The target is a nuclear transport factor 2 family protein from Bacteroidota.

Target sequence: MNHKRSTSIALFLLMCFIGNAQEPNKNEYPLKADVVSIDGIIKAYYDVISGPAGQPRNWERDFSLHIPNALISVTGKDKNDKPFIISQNLTEYHKSFGIPKDGFWEYEIKREIQNFGNITHVWTTYEITKEKNGAVIERGINSIQLYNDGNRWWILSWMYDSERSNNPLPKK

Starting minibinder sequence: MFEEPKDLVEDANNMTDEEKEEYLESEKFHEQVDELQKAGYSLGLSRAMVVLAVLKPPEMAKL

Predicted structure:
């Protein structure tokens, strides 16, 4: 009978609620500074991913930047020099990042913005190091789509590709 | 499209959801990512390739 299932579902939800009572206060996100401006959300985008080896990143903060079901895509070339792309939701992206065994800092080096009404495209050059302010191990481009709902900025989607010998970064 | 790590694909077919979660947090995950980077893939792409092989997301995510 559906009523017996409803009772069982209610007990399950109560147990989940008890577990959540031990979590950090999630009402701290989004931070107003992260979402009130384009500069704020892009700075937060880079800030969340950076840190020393073995440190979990603040994925709750990162979730607060993105719309539900935001799409993150990474592209490159296969062994036959053919382009391919992998698209992930934010949870899958966070799992692929994991807890880095090395330090990982991603720096924004350059930013180009195109705004029209409630949409903005941000084209940023990133650099990655294993130590804070260390030697650059990888560079590339983050192509980021932002949406303003009238109250705040949201990350709708982003995709990225890395510099290679046959794919040099653009000058400027 | 791209070559997945074949040993990982076969192992993932026999993993429960819980075992997949444990794998993604393991040293073996990082070793696979390192191997792909040595083969010339970017860090981000290498990570995404291993996750794809373990989770086997919908084909619409491939083009």
């Amino acid at each position: 009978m559906n009523h017996k299932r409803s009772t069982s579902i209610a007990l399950f939800l109560l147990m989940c609620f008890i577990g959540n009572a031990q979590e950090p206060n999630k009402n701290e996100y989004p931070l107003k500074a992260d979402v009130v401006s384009i500069d704020g959300i892009i700075k937060a985008y880079y800030d969340v991913i950076s840190g020393p080896a073995g440190q979990p990143r603040n994925w709750e903060r990162d979730f607060s930047l993105h719309i539900p079901n935001a799409l993150i895509s990474v592209t490159g070339k296969d062994k036959n020099d053919k382009p391919f792309i992998i698209s992930q939701n934010l949870t899958e992206y966070h799992k692929s990042f994991g807890i880095p065994k090395d330090g990982f800092w991603e720096y924004e080096i350059k930013r180009e913005i195109q705004n029209f009404g409630n949409i903005t495209h941000v084209w940023t050059t990133y650099e990655i190091t294993k130590e804070k302010n260390g030697a650059v191990i990888e560079r590339g481009i983050n192509s980021i789509q932002l949406y303003n709902d009238g109250n705040r900025w949201w990350i709708l989607s982003w995709m990225y590709d890395s510099e290679r010998s046959n794919n040099p970064l653009p000058k400027k | 499209m791209f070559e997945e790590p074949k040993d990982l694909v076969e192992d993932a077919n026999n993993m429960t959801d819980e075992e997949k979660e444990e794998y993604l947090e393991s040293e073996k995950f990082h070793e696979q990512v390192d191997e792909l980077q040595k083969a010339g893939y970017s860090l981000g792409l290498s990570r995404a390739m291993v996750v794809l092989a373990v989770l086997k997301p919908p084909e619409m995510a491939k083009l």

All structures and binding outcomes here are computed, not measured.

## Variant 1

Binder Glu3 forms a salt bridge with target Lys79, and binder Ala48 rests on target Ile86. Does changing glutamate 3 to tyrosine and alanine 48 to methionine tighten or loosen binding?

Predicted binding loosens, so the starting design remains the running best. No reliable pose emerges. Losing the charge pair or crowding Ile86 could each be responsible.

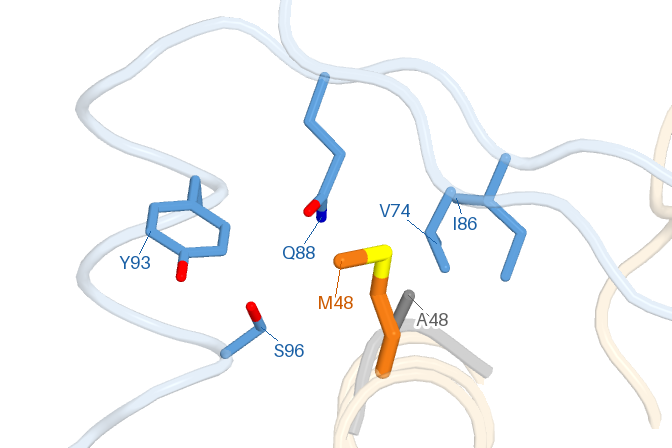
Alanine 48 to methionine, old side chain gray and new orange, with target residues including Val74, Ile86 and Gln88 in blue. Only one of the repeated predictions is pictured each time, with dashes for its possible hydrogen bonds; the text counts only contacts that most of the models share.

## Variant 2

Binder Asp34 pairs with target Lys101, while binder Ala48 and Leu52 touch target Ile86. Will aspartate 34 to isoleucine, alanine 48 to leucine and leucine 52 to aspartate strengthen binding?

No, predicted binding is far weaker, and the variant is dropped. Its placement is uncertain, but extra bulk and a charge beside the hydrophobic Ile86 may compound the lost salt bridge.

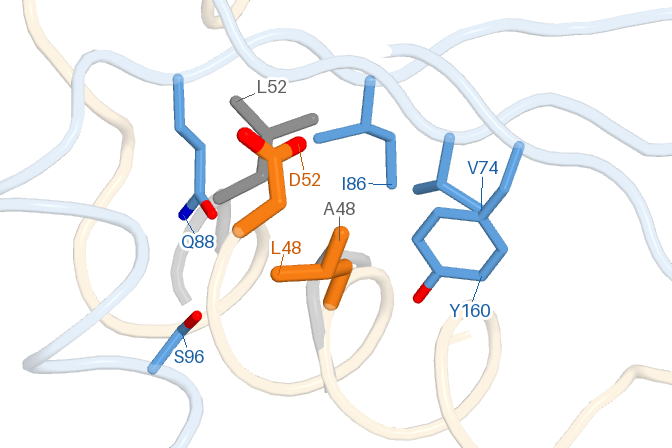
Alanine 48 to leucine and leucine 52 to aspartate, near target Val74, Ile86 and Gln88.

## Variant 3

Binder Asn14 has no steady partner, and binder His30 lies against target Lys101. True or false: asparagine 14 to lysine with histidine 30 to asparagine weakens binding?

False; predicted binding barely shifts, and the running best stands. Asn30 still touches Lys101, suggesting that the ring is dispensable. Binder Leu63 loses contact with target Ile85.

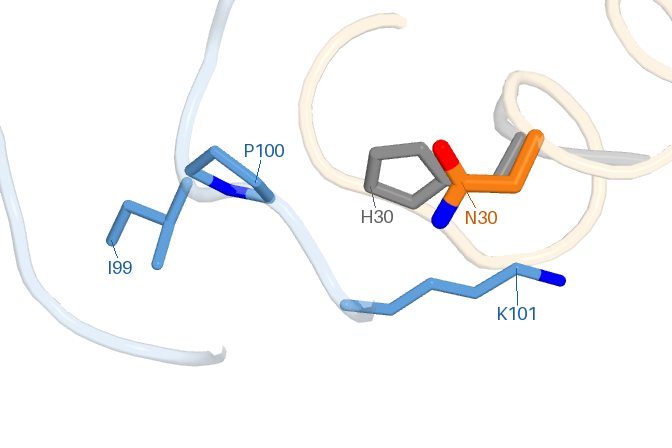
Histidine 30 to asparagine, with target Ile99, Pro100 and Lys101.

## Variant 4

Binder Glu27 grazes target Lys101, which binder His30 also touches. Would glutamate 27 to aspartate and histidine 30 to asparagine alter binding?

No, it is predicted to be essentially unchanged, and neither change is kept. Asp27 forms a salt bridge with Lys101 while Asn30 only brushes it, so gain and loss may cancel.

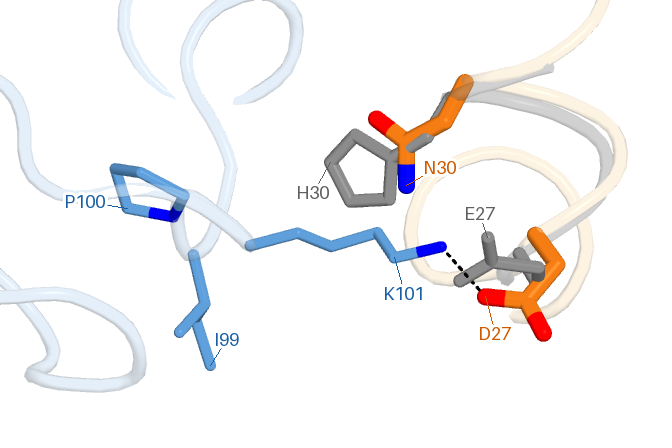
Histidine 30 to asparagine and glutamate 27 to aspartate, with target Ile99, Pro100 and Lys101.

## Variant 5

Binder Phe2 and Val51 touch target Phe84 and Ser96, respectively. Which binds more tightly, the running best or a variant changing phenylalanine 2 to valine and valine 51 to aspartate?

The running best is predicted to, and it stays. The variant cannot be placed reliably. Losing an aromatic contact may hurt, as may partly burying a carboxylate.

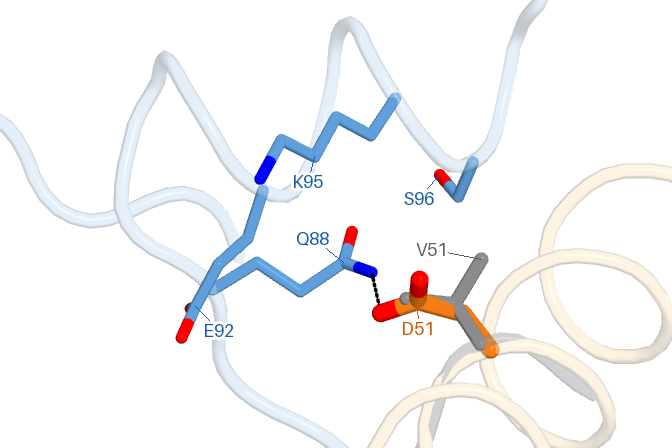
Valine 51 to aspartate, near target Glu92, Lys95 and Ser96.

## Variant 6

Neither Pro5 in the binder's first helix nor Met60 in its fifth steadily touches the target. Is changing proline 5 to asparagine and methionine 60 to isoleucine enhancing, neutral or detrimental?

Enhancing for predicted affinity, and this becomes the running best. Neither new residue makes steady contact. Elsewhere, binder Met1 gains target Ile86, binder Tyr41 gains target Asp78, and binder Lys56 forms a salt bridge with target Glu92, while binder Leu63 leaves target Ile85. The benefit seems indirect, perhaps arising from how the helices settle.

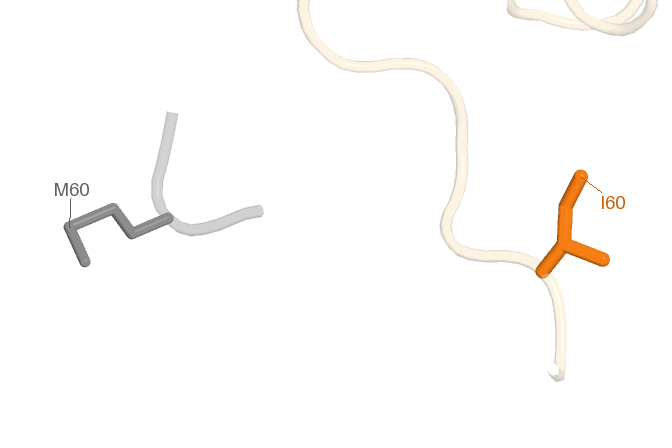
Methionine 60 to isoleucine, with the old binder overlaid on the new pose and no target residue close enough to draw.

## Variant 7

Binder Glu3 now grazes target Lys79, binder His30 touches target Lys101, and binder Ile60 has no steady partner. Does changing glutamate 3 to glutamine, histidine 30 to asparagine and isoleucine 60 to phenylalanine tighten or loosen binding?

Modelled binding loosens, and the changes are discarded. Gln3 and Phe60 make no steady contact, Asn30 retains Lys101, and binder Met1 loses target Phe84 and Ile86. Since Asn30 is tolerated in earlier variants, positions 3 and 60 are likelier causes.

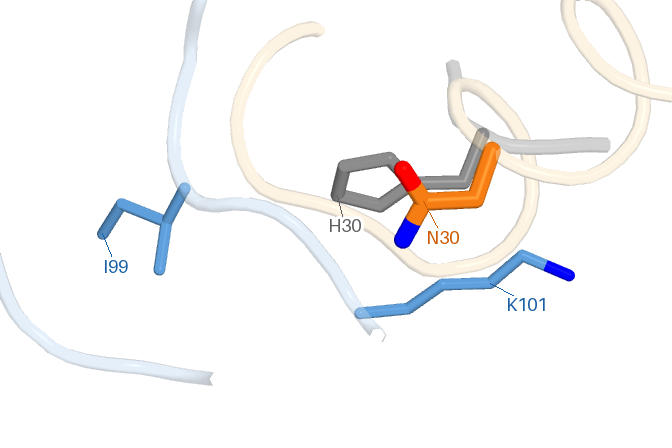
Histidine 30 to asparagine, with target Ile99 and Lys101.

## Variant 8

In the binder's fourth helix, Arg47 lies against target Ser96 and Phe97, and Leu52 against target Ile86. Will arginine 47 to isoleucine and leucine 52 to arginine strengthen binding?

No, binding is predicted to be much weaker, and the running best holds. No dependable pose results. Isoleucine may lack arginine's reach, and a charge at 52 probably suits Ile86 poorly.

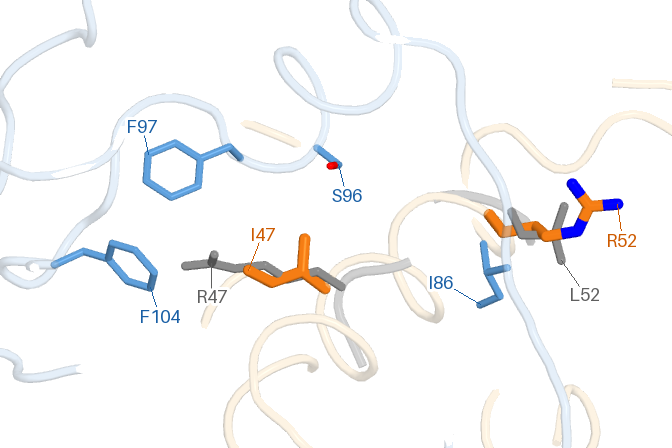
Arginine 47 to isoleucine and leucine 52 to arginine, near target Ile86, Ser96 and Phe97.

## Variant 9

On the binder, Phe29 touches target Ser96, Ser42 grazes target Glu138 and Ser162, and Met49 rests on target Phe84 and Ile86. True or false: phenylalanine 29 to aspartate, serine 42 to proline and methionine 49 to glutamate together weaken binding?

True; predicted binding falls sharply, and none is kept. The pose is unresolved. Two acids replacing hydrophobic contacts are plausible causes, and proline may distort the loop before the fourth helix.

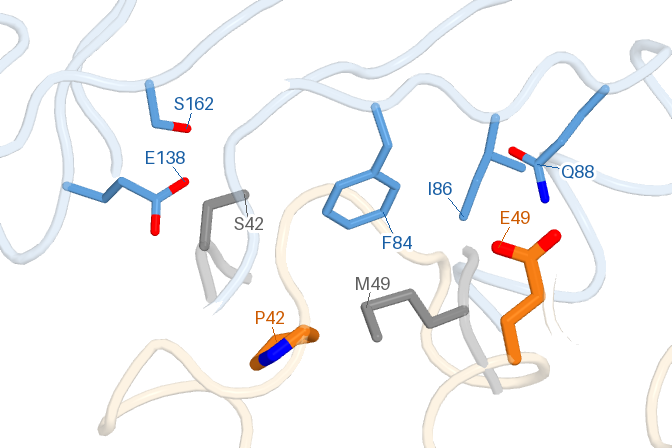
Methionine 49 to glutamate and serine 42 to proline, overlaid on the earlier pose near target Phe84, Ile86 and Glu138.

## Variant 10

Binder Ala48 sits against target Ile86, and binder Leu55 skims target Glu92 and Lys95. Would alanine 48 to lysine and leucine 55 to alanine alter binding?

Yes, computed binding is far weaker, so the variant is dropped. It has no trustworthy pose. All three variants enlarging position 48 fare worse, suggesting limited room, though none isolates that change.

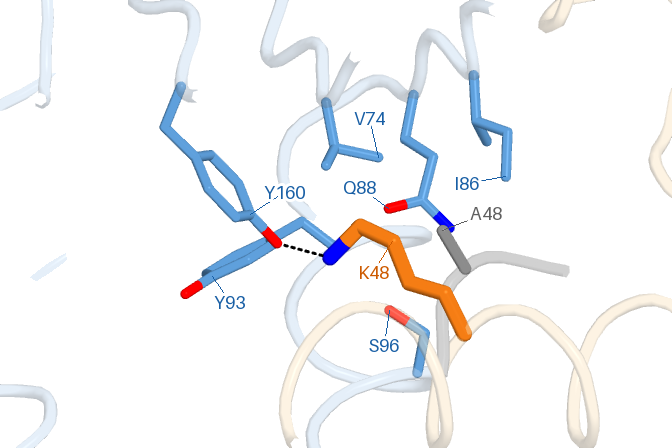
Alanine 48 to lysine, near target Val74, Ile86 and Tyr93.

## Variant 11

Binder Ser42 lightly touches target Glu138 and Ser162, and binder Gly44 brushes target Val74, Glu138 and Tyr160. Which binds more tightly, the running best or a variant changing serine 42 to threonine and glycine 44 to tyrosine?

The running best, by a wide predicted margin, so it stays. The variant's placement is uncertain. Glycine probably allows a close approach to the target's strands that tyrosine would obstruct.

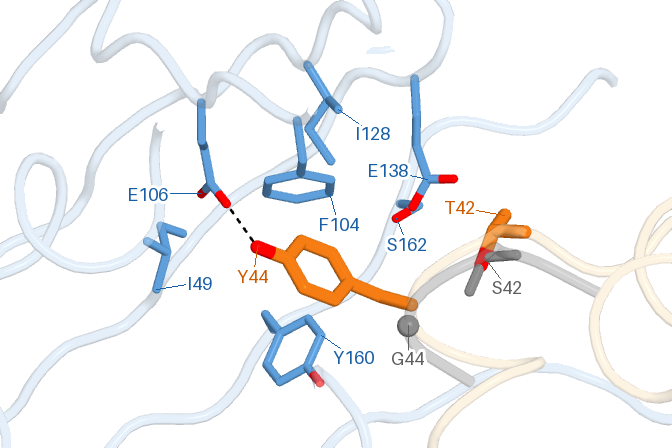
Glycine 44 to tyrosine and serine 42 to threonine, near target Glu138, Tyr160 and Ser162.

## Variant 12

On the binder, Leu24 touches target Lys95, Tyr41 touches target Asp78 and Phe84, and Met49 touches target Phe84 and Ile86. Is changing leucine 24 to tryptophan, tyrosine 41 to glutamate and methionine 49 to isoleucine enhancing, neutral or detrimental?

Strongly detrimental to predicted affinity, and nothing carries forward. No clear pose emerges. Glu41 may repel Asp78, and branched isoleucine may fit less well than flexible methionine.

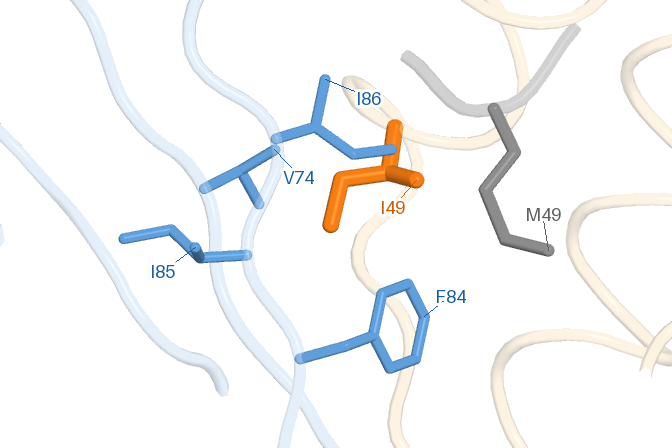
Methionine 49 to isoleucine, overlaid on the earlier pose near target Val74, Phe84 and Ile86.

## Variant 13

Binder Leu24 and Phe29 touch target Lys95 and Ser96, respectively, and binder Glu27 now forms a salt bridge with target Lys101. Does changing leucine 24 to arginine, glutamate 27 to leucine and phenylalanine 29 to tryptophan tighten or loosen binding?

Predicted binding loosens, and the running best stands. The pose shifts: Arg24 has no steady partner, Leu27 touches Lys101 and Trp29 meets Lys95. Binder Glu22, Tyr23 and Ser26 gain contacts with target Ile99, but binder Glu21 loses its salt bridge to Lys95 and binder Met1 leaves target Phe84 and Ile86. The lost charge pairs and packing may outweigh the gains.

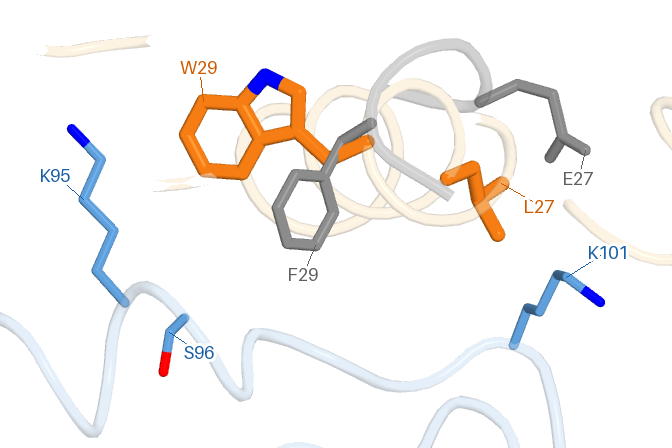
Glutamate 27 to leucine and phenylalanine 29 to tryptophan, with target Lys95, Ser96 and Lys101.

## Variant 14

On the binder, Leu24 touches target Lys95, Gly44 skims target Val74, Glu138 and Tyr160, and Arg47 meets target Ser96 and Phe97. Will leucine 24 to aspartate, glycine 44 to phenylalanine and arginine 47 to isoleucine strengthen binding?

No, modelled binding is far weaker, and the changes are dropped. The binder cannot be positioned with confidence. A ring at 44 may again cause crowding, although Ile47 also appears in an earlier large loss.

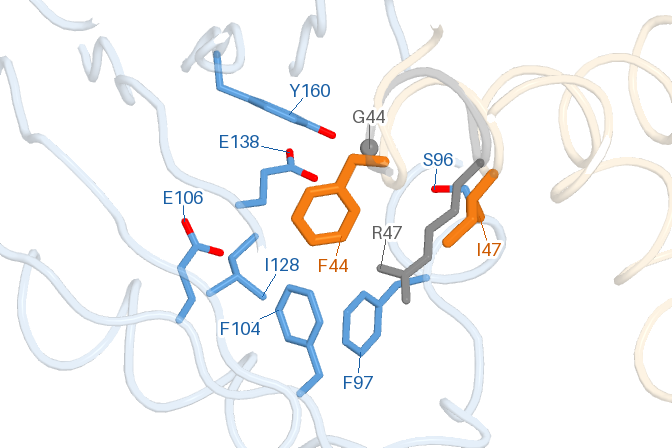
Glycine 44 to phenylalanine and arginine 47 to isoleucine, near target Phe97, Phe104 and Tyr160.

## Variant 15

On the binder, Leu45 nestles against target Val74, Gly76, Phe84 and Ile86, Arg47 meets target Ser96 and Phe97, and Leu55 grazes target Glu92 and Lys95. True or false: leucine 45 to valine, arginine 47 to tyrosine and leucine 55 to tyrosine together weaken binding?

True; the predicted loss is large, and the running best holds. With no reliable pose, the cause is unclear. Valine may be too short for the hydrophobic patch, or the tyrosines too bulky.

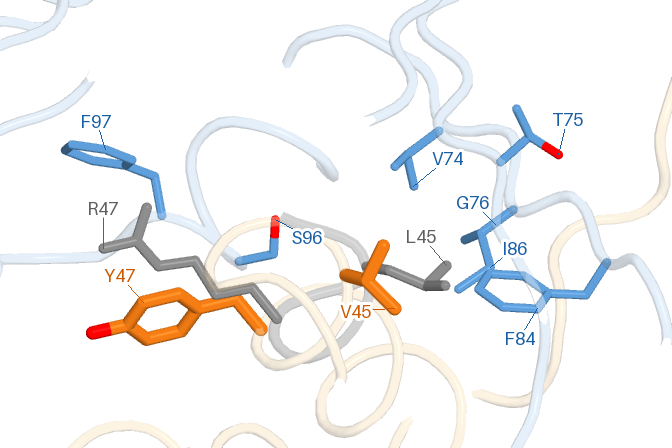
Leucine 45 to valine and arginine 47 to tyrosine, near target Val74, Phe84 and Phe97.

## Variant 16

Binder Asp11 in the first helix, Pro58 in the fifth and the terminal Leu63 all lack steady target contacts. Would aspartate 11 to alanine, proline 58 to glutamate and leucine 63 to methionine alter binding?

Yes, predicted binding is far stronger, making this the running best. Met63 reaches target Phe84, while Ala11 and Glu58 make no steady contact. Binder Phe2, Leu45 and Arg47 gain target Phe84, Thr75 and Phe104, respectively. Binder Met1 leaves target Phe84 and Ile86, and binder Tyr41 leaves target Asp78. Better packing around Phe84 may help, as may removing a helical proline, but no single change can be credited.

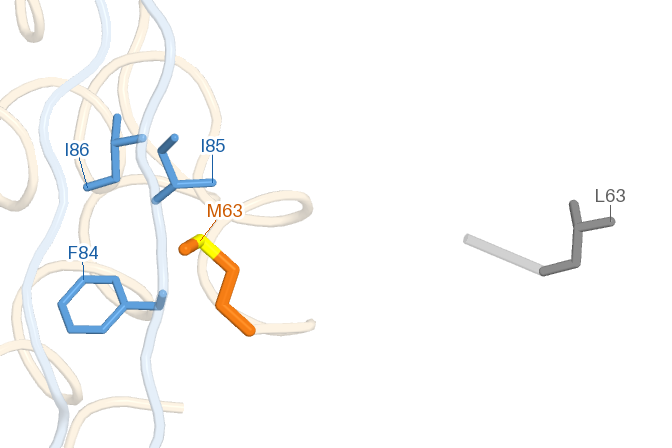
Leucine 63 to methionine, with the old binder overlaid on the new pose beside target Phe84, Ile85 and Ile86.

## Variant 17

Binder Tyr41 rests on target Phe84, and binder Leu55 brushes target Glu92 and Lys95. Which binds more tightly, the running best or a variant changing tyrosine 41 to tryptophan and leucine 55 to phenylalanine?

The running best is predicted to bind far more tightly and is retained. Trp41 touches target Lys77, Asp78 and Phe84, and Phe55 meets Lys95. Binder Leu45 gains target Ile86 but loses target Thr75 and Gly76. The larger rings may unseat Leu45, though the contacts do not explain so large a loss.

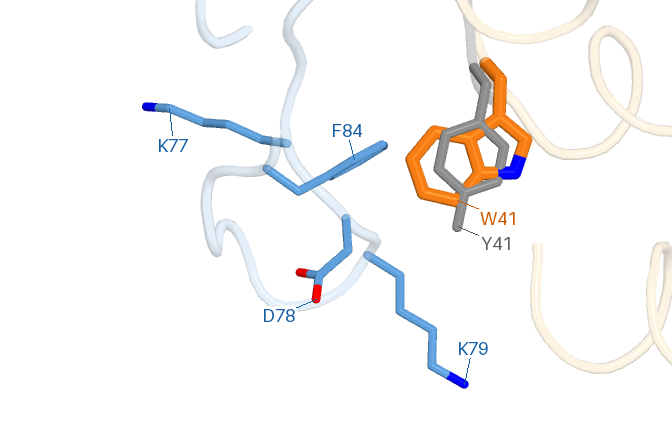
Tyrosine 41 to tryptophan, with target Lys77, Asp78, Lys79 and Phe84.

## What the predictions favor

The best design overall is variant 16. It carries proline 5 to asparagine, aspartate 11 to alanine, proline 58 to glutamate, methionine 60 to isoleucine and leucine 63 to methionine.

Final sequence: MFEENKDLVEAANNMTDEEKEEYLESEKFHEQVDELQKAGYSLGLSRAMVVLAVLKPEEIAKM

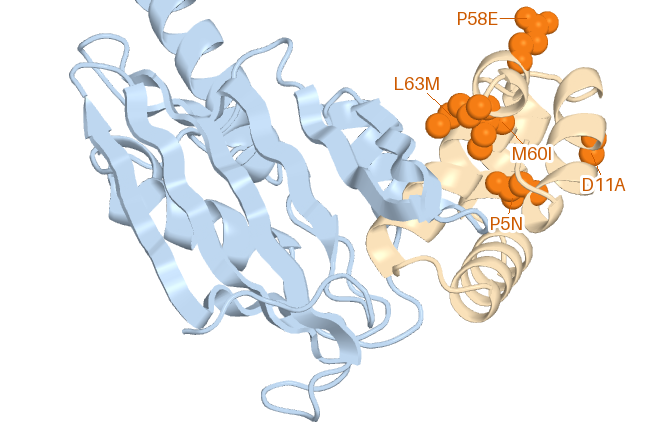
The final complex, target pale blue and binder pale orange, with side chains that differ from the start as orange spheres.

The predictions favor keeping the binder's fourth helix as the core of the interface. Its hydrophobic Leu45, Ala48, Met49 and Leu52 cover the target's strands around Val74, Phe84 and Ile86, with small residues apparently preferred at 44 and 48. Binder Val51 meets target Ser96, and the binder's long Arg47 spans target Ser96, Phe97 and Phe104. Binder Leu43 touches Phe104 and makes a backbone hydrogen bond to target Glu138.

Around this core, the favored design places aromatic or hydrophobic binder residues Phe2, Tyr41 and Met63 against target Phe84, and binder Phe29 against target Ser96. Binder Glu4, Glu21, Glu27 and Lys56 supply opposite charges for target Lys79, Lys95, Lys101 and Glu92, respectively.

Because the changes come in groups, lessons about single positions are inferences. The predictions argue against bulk at binder positions 44 and 48, charges at 49, 51 and 52, and replacing Tyr41, Leu45 or Arg47. They favor preserving that core and adjusting the binder's ends, where both improvements come from changing residues that lack steady target contact.